Engineer: How does a nanobody grip a surface where greasy methionines and aromatic rings lie among aspartates and exposed backbone groups? It has to cover the nonpolar parts without stranding polar ones that water would otherwise satisfy. The target is a CENP-V/GFA domain-containing protein, possibly a single domain of it.

Target sequence: MPEARTYHGQCHCGAVRYEATTDLSSLADCNCSRCRRLGWIMQSLPAENFRLISGEDRLTLYHFNTMGIDHLFCATCGIESFARGHDGEGRELVMINVNCLEDAPPVDRAAISHWDGASF

Starting nanobody: EVQLVESGGGLVQPGGSLRLSCAASGGTSDYYAIGWFRQAPGKEREFVAAIFEIFGLYAYADSVKGRFTISADNSKNTAYLQMNSLKPEDTAVYYCAKSDSDGRTDWGQGTLVTVSS

Folding the sequences together gives this model.
Amino acid sequence: MPEARTYHGQCHCGAVRYEATTDLSSLADCNCSRCRRLGWIMQSLPAENFRLISGEDRLTLYHFNTMGIDHLFCATCGIESFARGHDGEGRELVMINVNCLEDAPPVDRAAISHWDGASF
Amino acid sequence: EVQLVESGGGLVQPGGSLRLSCAASGGTSDYYAIGWFRQAPGKEREFVAAIFEIFGLYAYADSVKGRFTISADNSKNTAYLQMNSLKPEDTAVYYCAKSDSDGRTDWGQGTLVTVSS
Repeated sequence: MPEARTYHGQCHCGAVRYEATTDLSSLADCNCSRCRRLGWIMQSLPAENFRLISGEDRLTLYHFNTMGIDHLFCATCGIESFARGHDGEGRELVMINVNCLEDAPPVDRAAISHWDGASF
Repeated sequence: EVQLVESGGGLVQPGGSLRLSCAASGGTSDYYAIGWFRQAPGKEREFVAAIFEIFGLYAYADSVKGRFTISADNSKNTAYLQMNSLKPEDTAVYYCAKSDSDGRTDWGQGTLVTVSS
């Protein structure tokens, strides 16, 4: 199960759909004020491994904090199925919400790293 | 317990540069995030820059974008903040913070940066 695979993700109502190619090897959650309310488990991937299939016009952008993360949620059902950011060379990254993947194996909770975003 | 020690602060003229370092001592943890914060007299501590290593994500406060660069050398357990084009409003005590995989955050004691004619 360490090999990268293409998974299909979506918001709850299905208006936002995407494909993500990843080995799910770097799962993390965060205790910051937004992430704790959202409850998501994140996996980062390069933008070339992410393809938005539909629903770009159904996304609402939210910035909180100056961190340069584009939080994107479905305007209909409210689910943040992915977010966008950048690496140290300015290349685009996508952070997917693993709970939104329709065909992923169950998450090993012991493998999740816990980011202390509340202190940052 | 891991201790973080900042260095590289000092007095510099406007437009000048400084490079801050943050070294870990007294043991090691696998850190997932590295950050720099600053606190000016009479103000709240504010975010400056961070690397979220679990994501490969780099972030900067709007007030420092294009002027400051955060980096890390994991072989030396050291993080850096390169500060260019310094302004008087950058005067503050700069603190390093590192978070581990258990969600614990370690803080340094701070290093003073003064930008003044």

Analyst: All structures and binding effects here are computed estimates, untested by experiment. Numbering runs sequentially along each chain and follows no antibody scheme.

Initially, the binder's A33, F37, A50, F52 and A97 gather around target F120. CDR2 reaches target M42, M67 and H86, while CDR3 pairs its backbone with target H114. Each trial is compared with the parent sequence, the best design up to that point.

Engineer: What does G56→N/S99→R do to the binder?

Analyst: Predicted binding is much weaker. G56 in CDR2 lies loosely beside target H86 to G88, and S99 in CDR3 grazes target D116 and F120. Larger side chains may not fit there, but the variant has no reliable pose to show why.

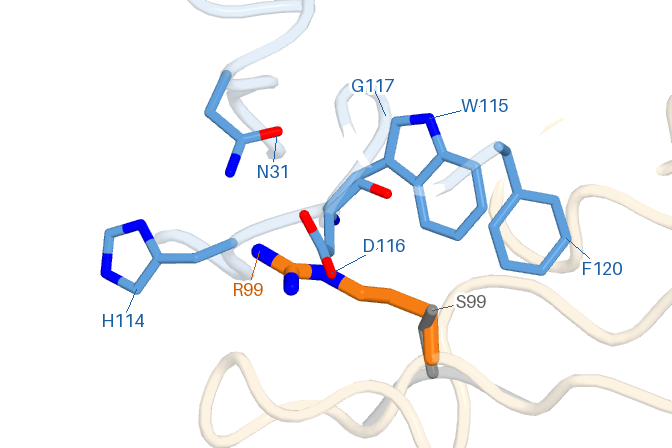
S99→R, with the variant laid onto the earlier design's pose near target W115, D116 and F120; in close-ups the old side chain is gray, the new one orange and the target blue. Here and below, any dashes link polar atoms that lie close in one sampled model; the text follows the consensus of the predictions, so the two can differ.

Engineer: And G56→D/S99→I, at the same positions?

Analyst: This pair is expected to hurt. I99 gains contact with target F120, but D56 puts a negative charge beside target D87, which is probably repulsive. CDR3 also loses its hydrogen bonds to target H114 and D116.

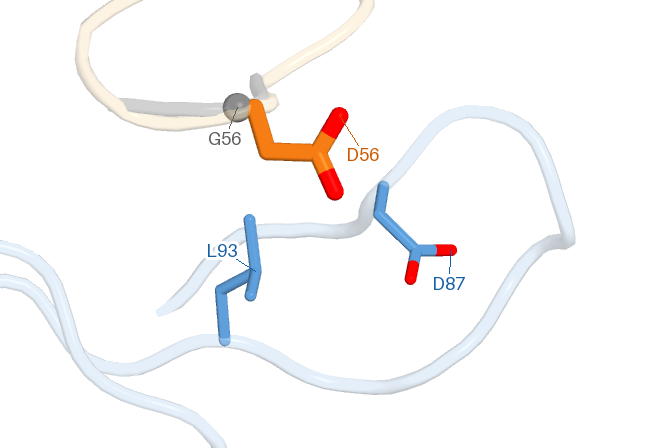
G56→D beside target D87 and L93.

Engineer: What about D102→H/T105→Q in CDR3?

Analyst: It underperforms in silico. In the parent sequence, D102 only brushes target H114, while T105 hydrogen-bonds to target D116 and rests on S119. Losing that short polar side chain could matter, though no dependable pose emerges to confirm it.

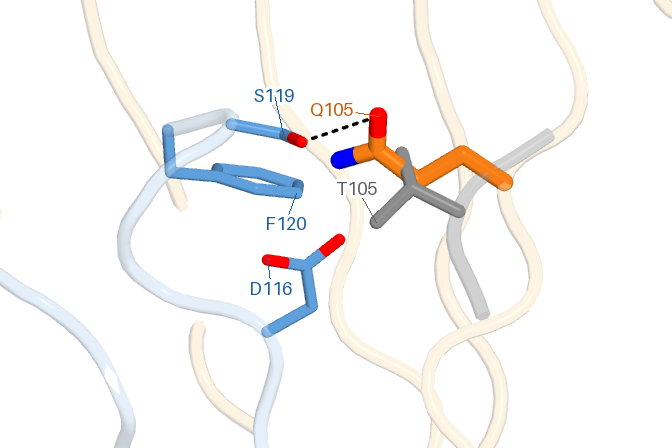
T105→Q near target D116, S119 and F120.

Engineer: How does S101→N/G103→Y fare in that loop?

Analyst: Predicted binding is stronger, and both mutations join the parent sequence. The old serine and glycine pair with target H114 through their backbones. Y103 keeps that pairing, hydrogen-bonds to target D29 and H114, and lies against N31, W115 and D116. N101 bonds to the target H114 backbone, as D102 now does too. Tyrosine plausibly suits this patch by combining a broad ring with a polar tip, though the gain belongs to the pair.

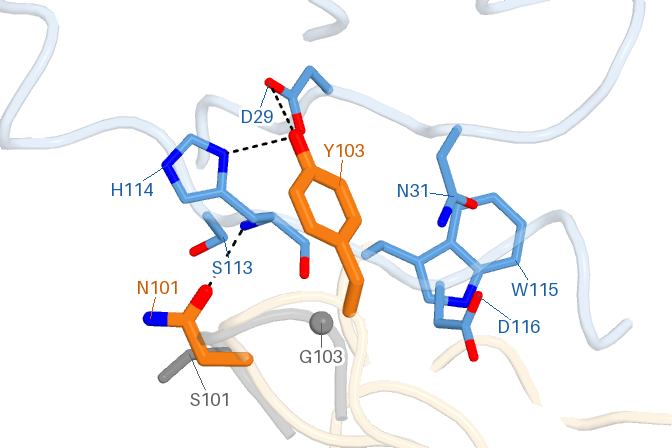
G103→Y and S101→N with target D29, N31, H114, W115 and D116.

Engineer: What happens with Y32→L/I34→F in CDR1?

Analyst: The variant is superior by the score, so both are carried forward. L32 retains the tyrosine's packing on target S113 and W115 but gives up its hydrogen bond to S113. I34 hardly reaches target F120, and F34 makes no lasting target contact. These contacts don't explain the gain; the loop may simply be better supported.

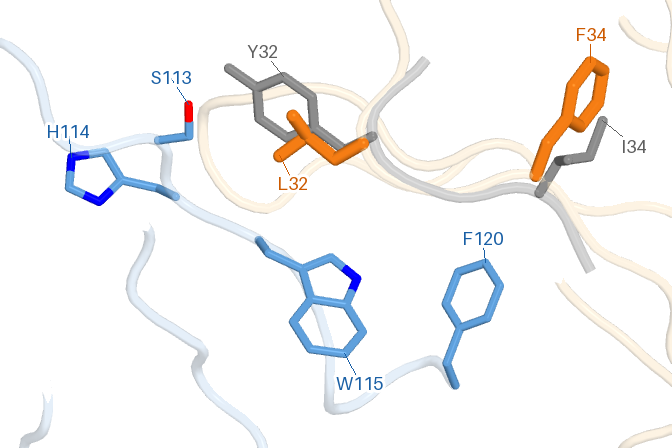
Y32→L and I34→F near target S113, W115 and F120.

Engineer: What comes of F52→Y/N101→V?

Analyst: It is predicted to bind more weakly. In CDR2, Y52 preserves the ring's contacts with target M67, W115 and F120 and adds a hydrogen bond to the T66 backbone. V101 loses asparagine's contact with target S113 and its bond to H114. That loss may outweigh the new bond, or a hydroxyl may be costly in such greasy surroundings.

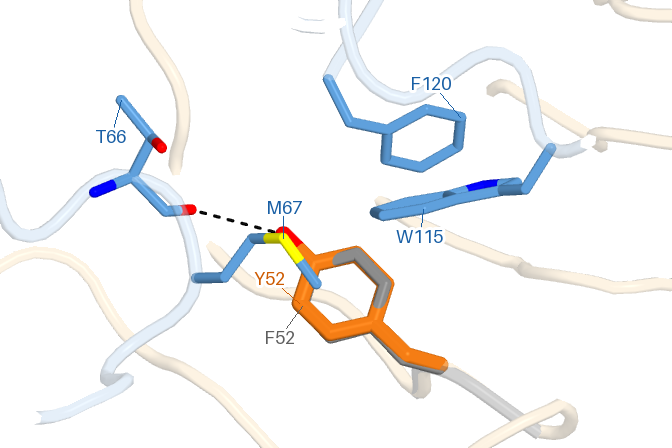
F52→Y among target T66, M67, W115 and F120.

Engineer: And G56→R/L57→Q in CDR2?

Analyst: The result is inferior by the score. R56 reaches target D87 and pairs backbones with G88. Q57 bonds to the target H86 backbone but abandons leucine's packing on I69 and G85, and binder F55 loses its backbone bond to target S44. The new polar contacts seem a poor exchange for the original fit.

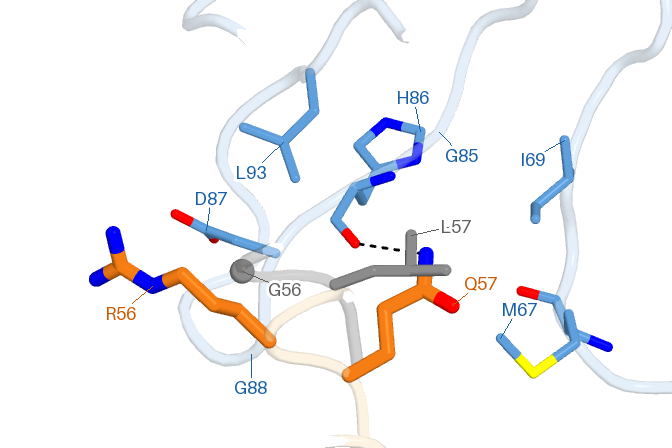
L57→Q and G56→R near target I69, H86, D87 and G88.

Engineer: What does L32→I/Y103→K give?

Analyst: Weaker predicted binding. I32 keeps leucine's contacts and adds target H114. K103, however, only skims target D116, losing the tyrosine's hydrogen bonds and broad packing. That is the likelier cause: a positive charge near aspartates does not appear to replace a fitted ring.

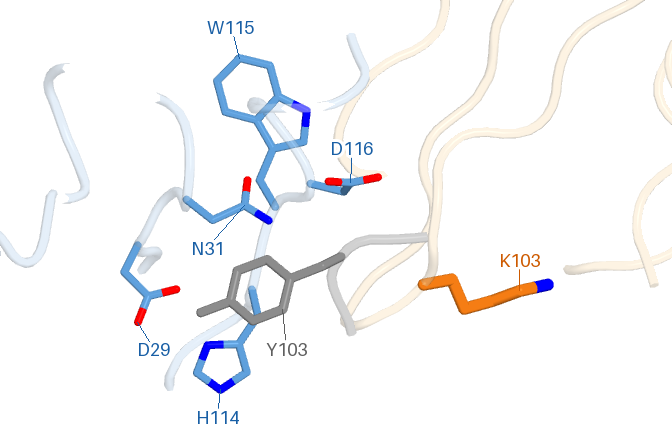
Y103→K near target D29, N31, H114 and D116.

Engineer: What about Y58→L alone?

Analyst: Predicted binding is essentially unchanged, and the parent sequence stays. Y58 pairs backbones with target H86 and covers D87 and G88; L58 pairs with G88 instead, while neighboring contacts shuffle. The ring looks dispensable, perhaps because the backbone still finds a partner.

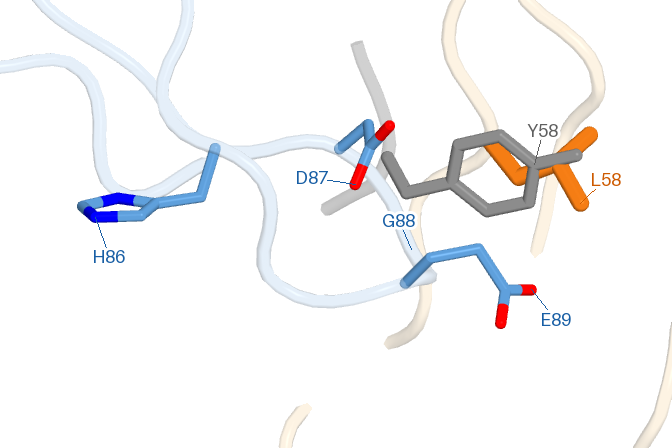
Y58→L beside target H86, D87 and G88.

Engineer: How does G56→Q/N101→Y compare?

Analyst: It underperforms badly in silico. Q56 engages the target no more than glycine does, while Y101 loses the packing on target S113 and the bond to H114. Every replacement of G56 so far accompanies a loss, possibly because the loop needs glycine's backbone freedom, but each comes with a second mutation.

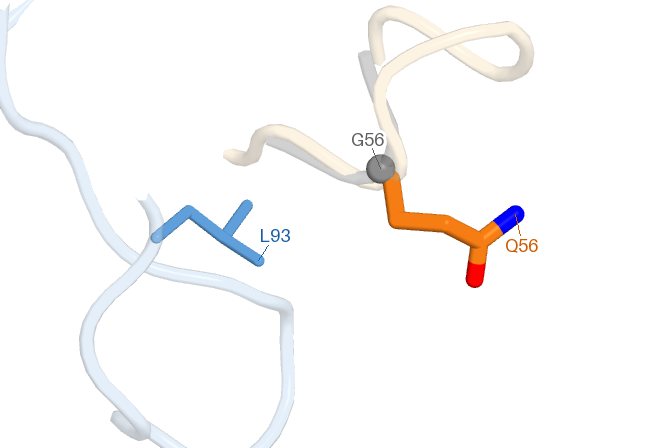
G56→Q near target L93.

Engineer: And A59→V/D102→G?

Analyst: The two designs are about level by the score, so neither mutation is kept. V59 in CDR2 trades alanine's contact with target M67 for a faint touch on T66 and G68. G102 maintains the backbone bond to target H114, suggesting that the aspartate side chain contributes little.

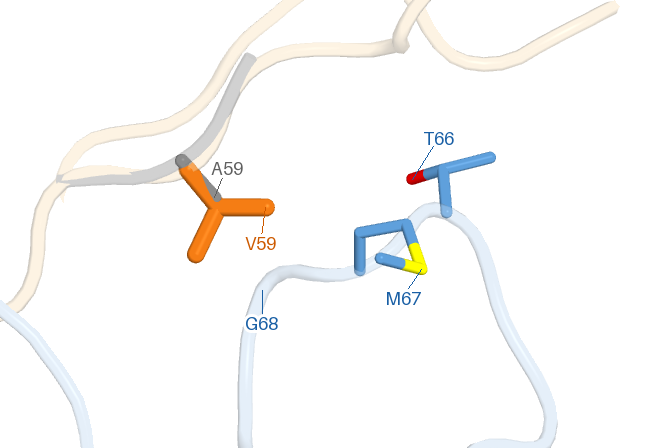
A59→V near target T66, M67 and G68.

Engineer: What does D102→E do by itself?

Analyst: It is expected to make no real difference, and aspartate remains. Both acids bond to target H114 through the backbone, which an extra methylene need not disturb.

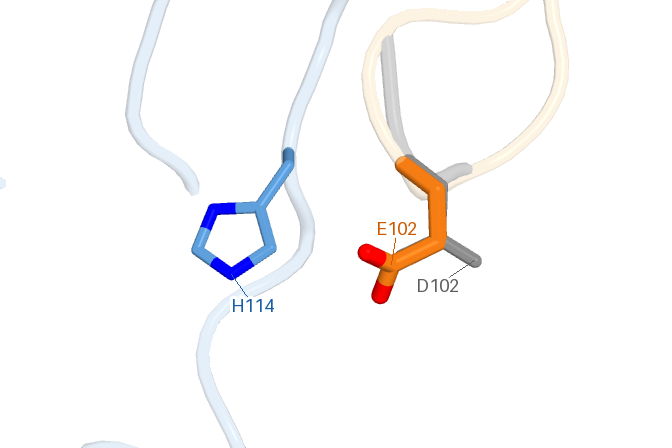
D102→E beside target H114.

Engineer: What happens with F52→I?

Analyst: The variant is predicted to bind more tightly and becomes the parent sequence. Phenylalanine touches target M67, W115 and F120, whereas isoleucine touches only W115. Meanwhile binder A33 gains target W115, framework F47 gains M67, and I54 shifts from A28 to S26. This mutation stands alone, so the credit is its own. A smaller hydrophobic side chain may let its neighbors settle closer.

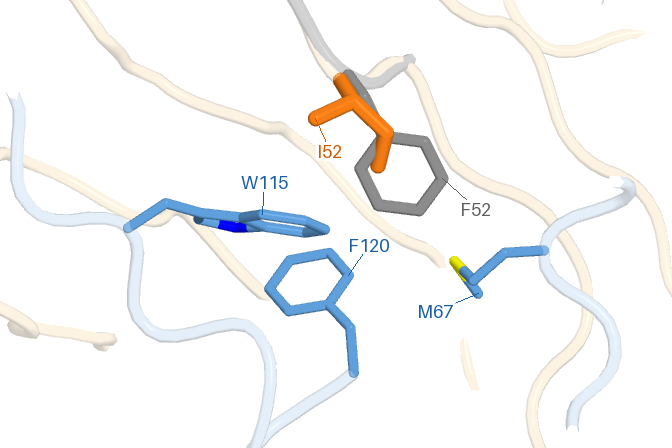
F52→I among target M67, W115 and F120.

Engineer: What about L57→R/D102→R?

Analyst: Predicted binding is far weaker. R102 retains the backbone bond to target H114. R57 still touches target I69 and bonds to the M67 backbone, but leaves G85 and H86, and binder Y58 loses its pairing with H86. As with glutamine, a polar residue at 57 seems to unsettle CDR2, although a cost from R102 can't be excluded.

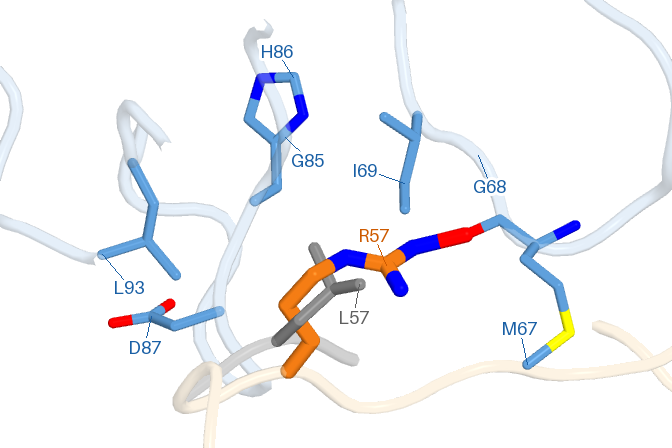
L57→R near target M67, I69, G85 and H86.

Engineer: And I54→W/F55→R, also in CDR2?

Analyst: This is expected to hurt considerably. W54 exchanges isoleucine's contacts with target S26 and S113 for A28, M42 and W115. R55 keeps the backbone bond to target S44 but loses phenylalanine's packing on A28, M42, S44, M95 and W115. Binder Y58 again lets go of target H86. The largely nonpolar pocket probably suits arginine poorly, and the neighboring tryptophan doesn't make up the loss.

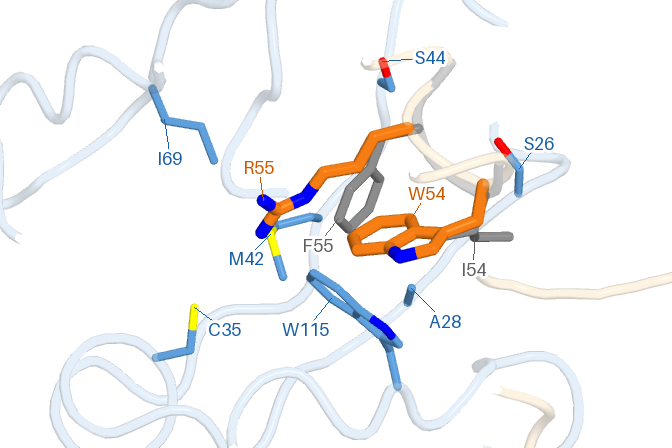
F55→R and I54→W near target S26, A28, M42, S44 and W115.

Engineer: How does L32→Q/A33→F fare in CDR1?

Analyst: It is markedly inferior by the score. Q32 keeps target W115 but loses S113, and F33 keeps target F120 but loses W115. Binder A50 and S99 both come away from F120, so the added ring may crowd the space that alanine leaves for the target's own.

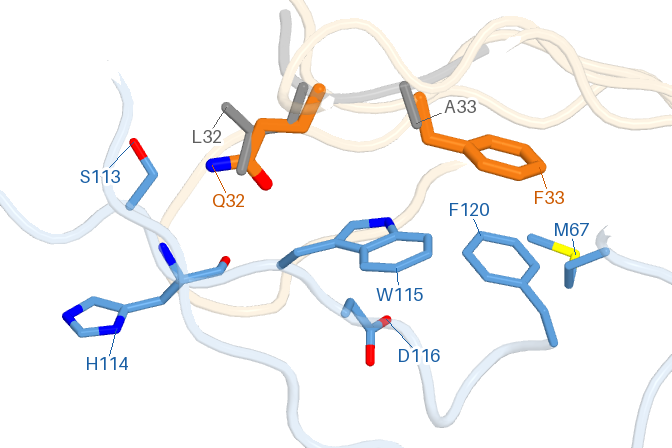
L32→Q and A33→F near target S113, W115 and F120.

Engineer: What does F55→M/Y103→V do?

Analyst: It underperforms in silico. M55 holds target M42 and S44 but no longer reaches A28, M95 or W115. V103 preserves backbone pairing with target H114 and touches D116, yet loses D29, N31 and W115. Hydrophobicity alone seems insufficient, with one or both positions needing a ring's reach.

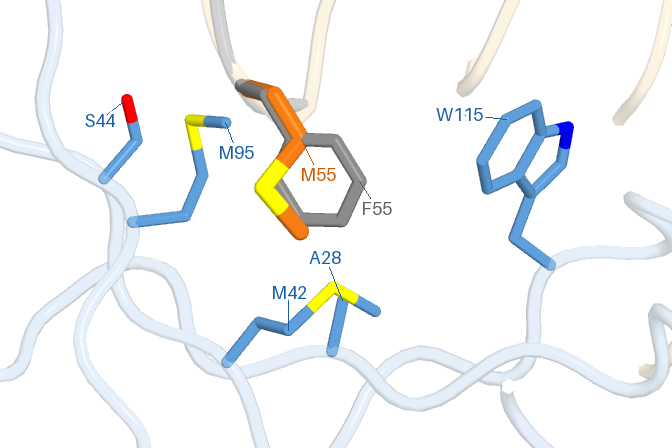
F55→M among target A28, M42, S44, M95 and W115.

Engineer: What about S99→W/D100→N in CDR3?

Analyst: It is predicted to bind much more weakly. N100, like aspartate, scarcely meets target H114. Where serine touches only target F120, W99 adds packing on W115 and D116 and hydrogen bonds to the D116 backbone and S119. But binder A33 and F37 lose F120, so the tryptophan may win its contacts by displacing better ones. Arginine and isoleucine here also belong to losing pairs, consistent with limited room.

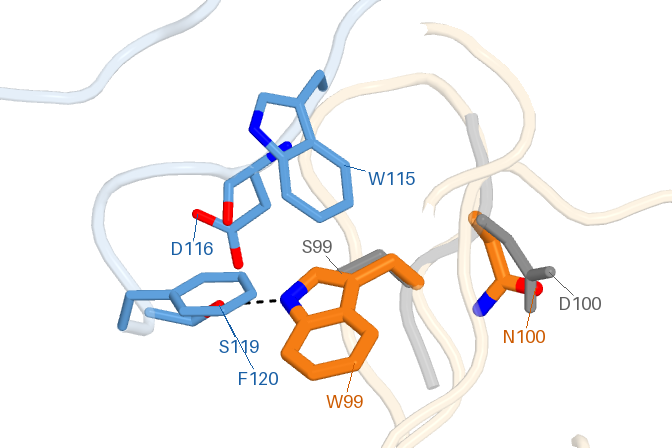
S99→W and D100→N near target W115, D116, S119 and F120.

Engineer: And D100→E/R104→A?

Analyst: Predicted binding stays about the same, and the parent sequence is retained. Before and after, these CDR3 positions only graze target H114 and D116, respectively, which likely explains the tolerance.

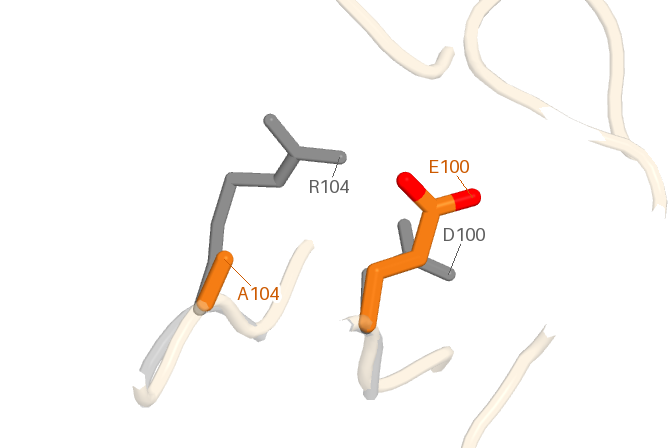
D100→E and R104→A, with no target residue close enough to be drawn.

Engineer: Which design comes out best overall?

Analyst: The one carrying Y32→L/I34→F/F52→I/S101→N/G103→Y. Its predicted binding is far stronger than that of the start, and its interface is modeled with confidence.

Final nanobody: EVQLVESGGGLVQPGGSLRLSCAASGGTSDYLAFGWFRQAPGKEREFVAAIIEIFGLYAYADSVKGRFTISADNSKNTAYLQMNSLKPEDTAVYYCAKSDNDYRTDWGQGTLVTVSS

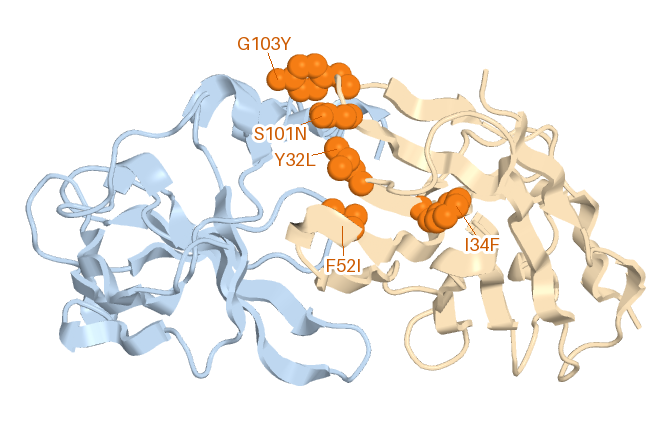
The whole final complex, with the target pale blue, the binder pale orange and side chains that differ from the start as orange spheres.

Engineer: So what does this target want from a binder?

Analyst: The predictions favor a snug, uncrowded seat for target W115 and F120: small binder residues at 33, 50 and 99, aliphatic ones at 32 and 52, and framework F37 alongside. In CDR2, they favor phenylalanine at 55 against target M42 and M95, leucine at 57 against I69, and probably glycine at 56. In CDR3, they favor backbone pairing with target H114, supported by asparagine at 101, tyrosine at 103 reaching target D29, and threonine at 105 bonding to D116. Binder positions 58, 59, 100, 102 and 104 tolerate at least some change.

They disfavor bulk around target F120, polar or charged replacements for binder F55 and L57, and an acid beside target D87. Most of these preferences are inferred from paired mutations, so they are less certain than the predicted gain from isoleucine at 52. Throughout, a residue's new contacts have to be weighed against those its neighbors lose.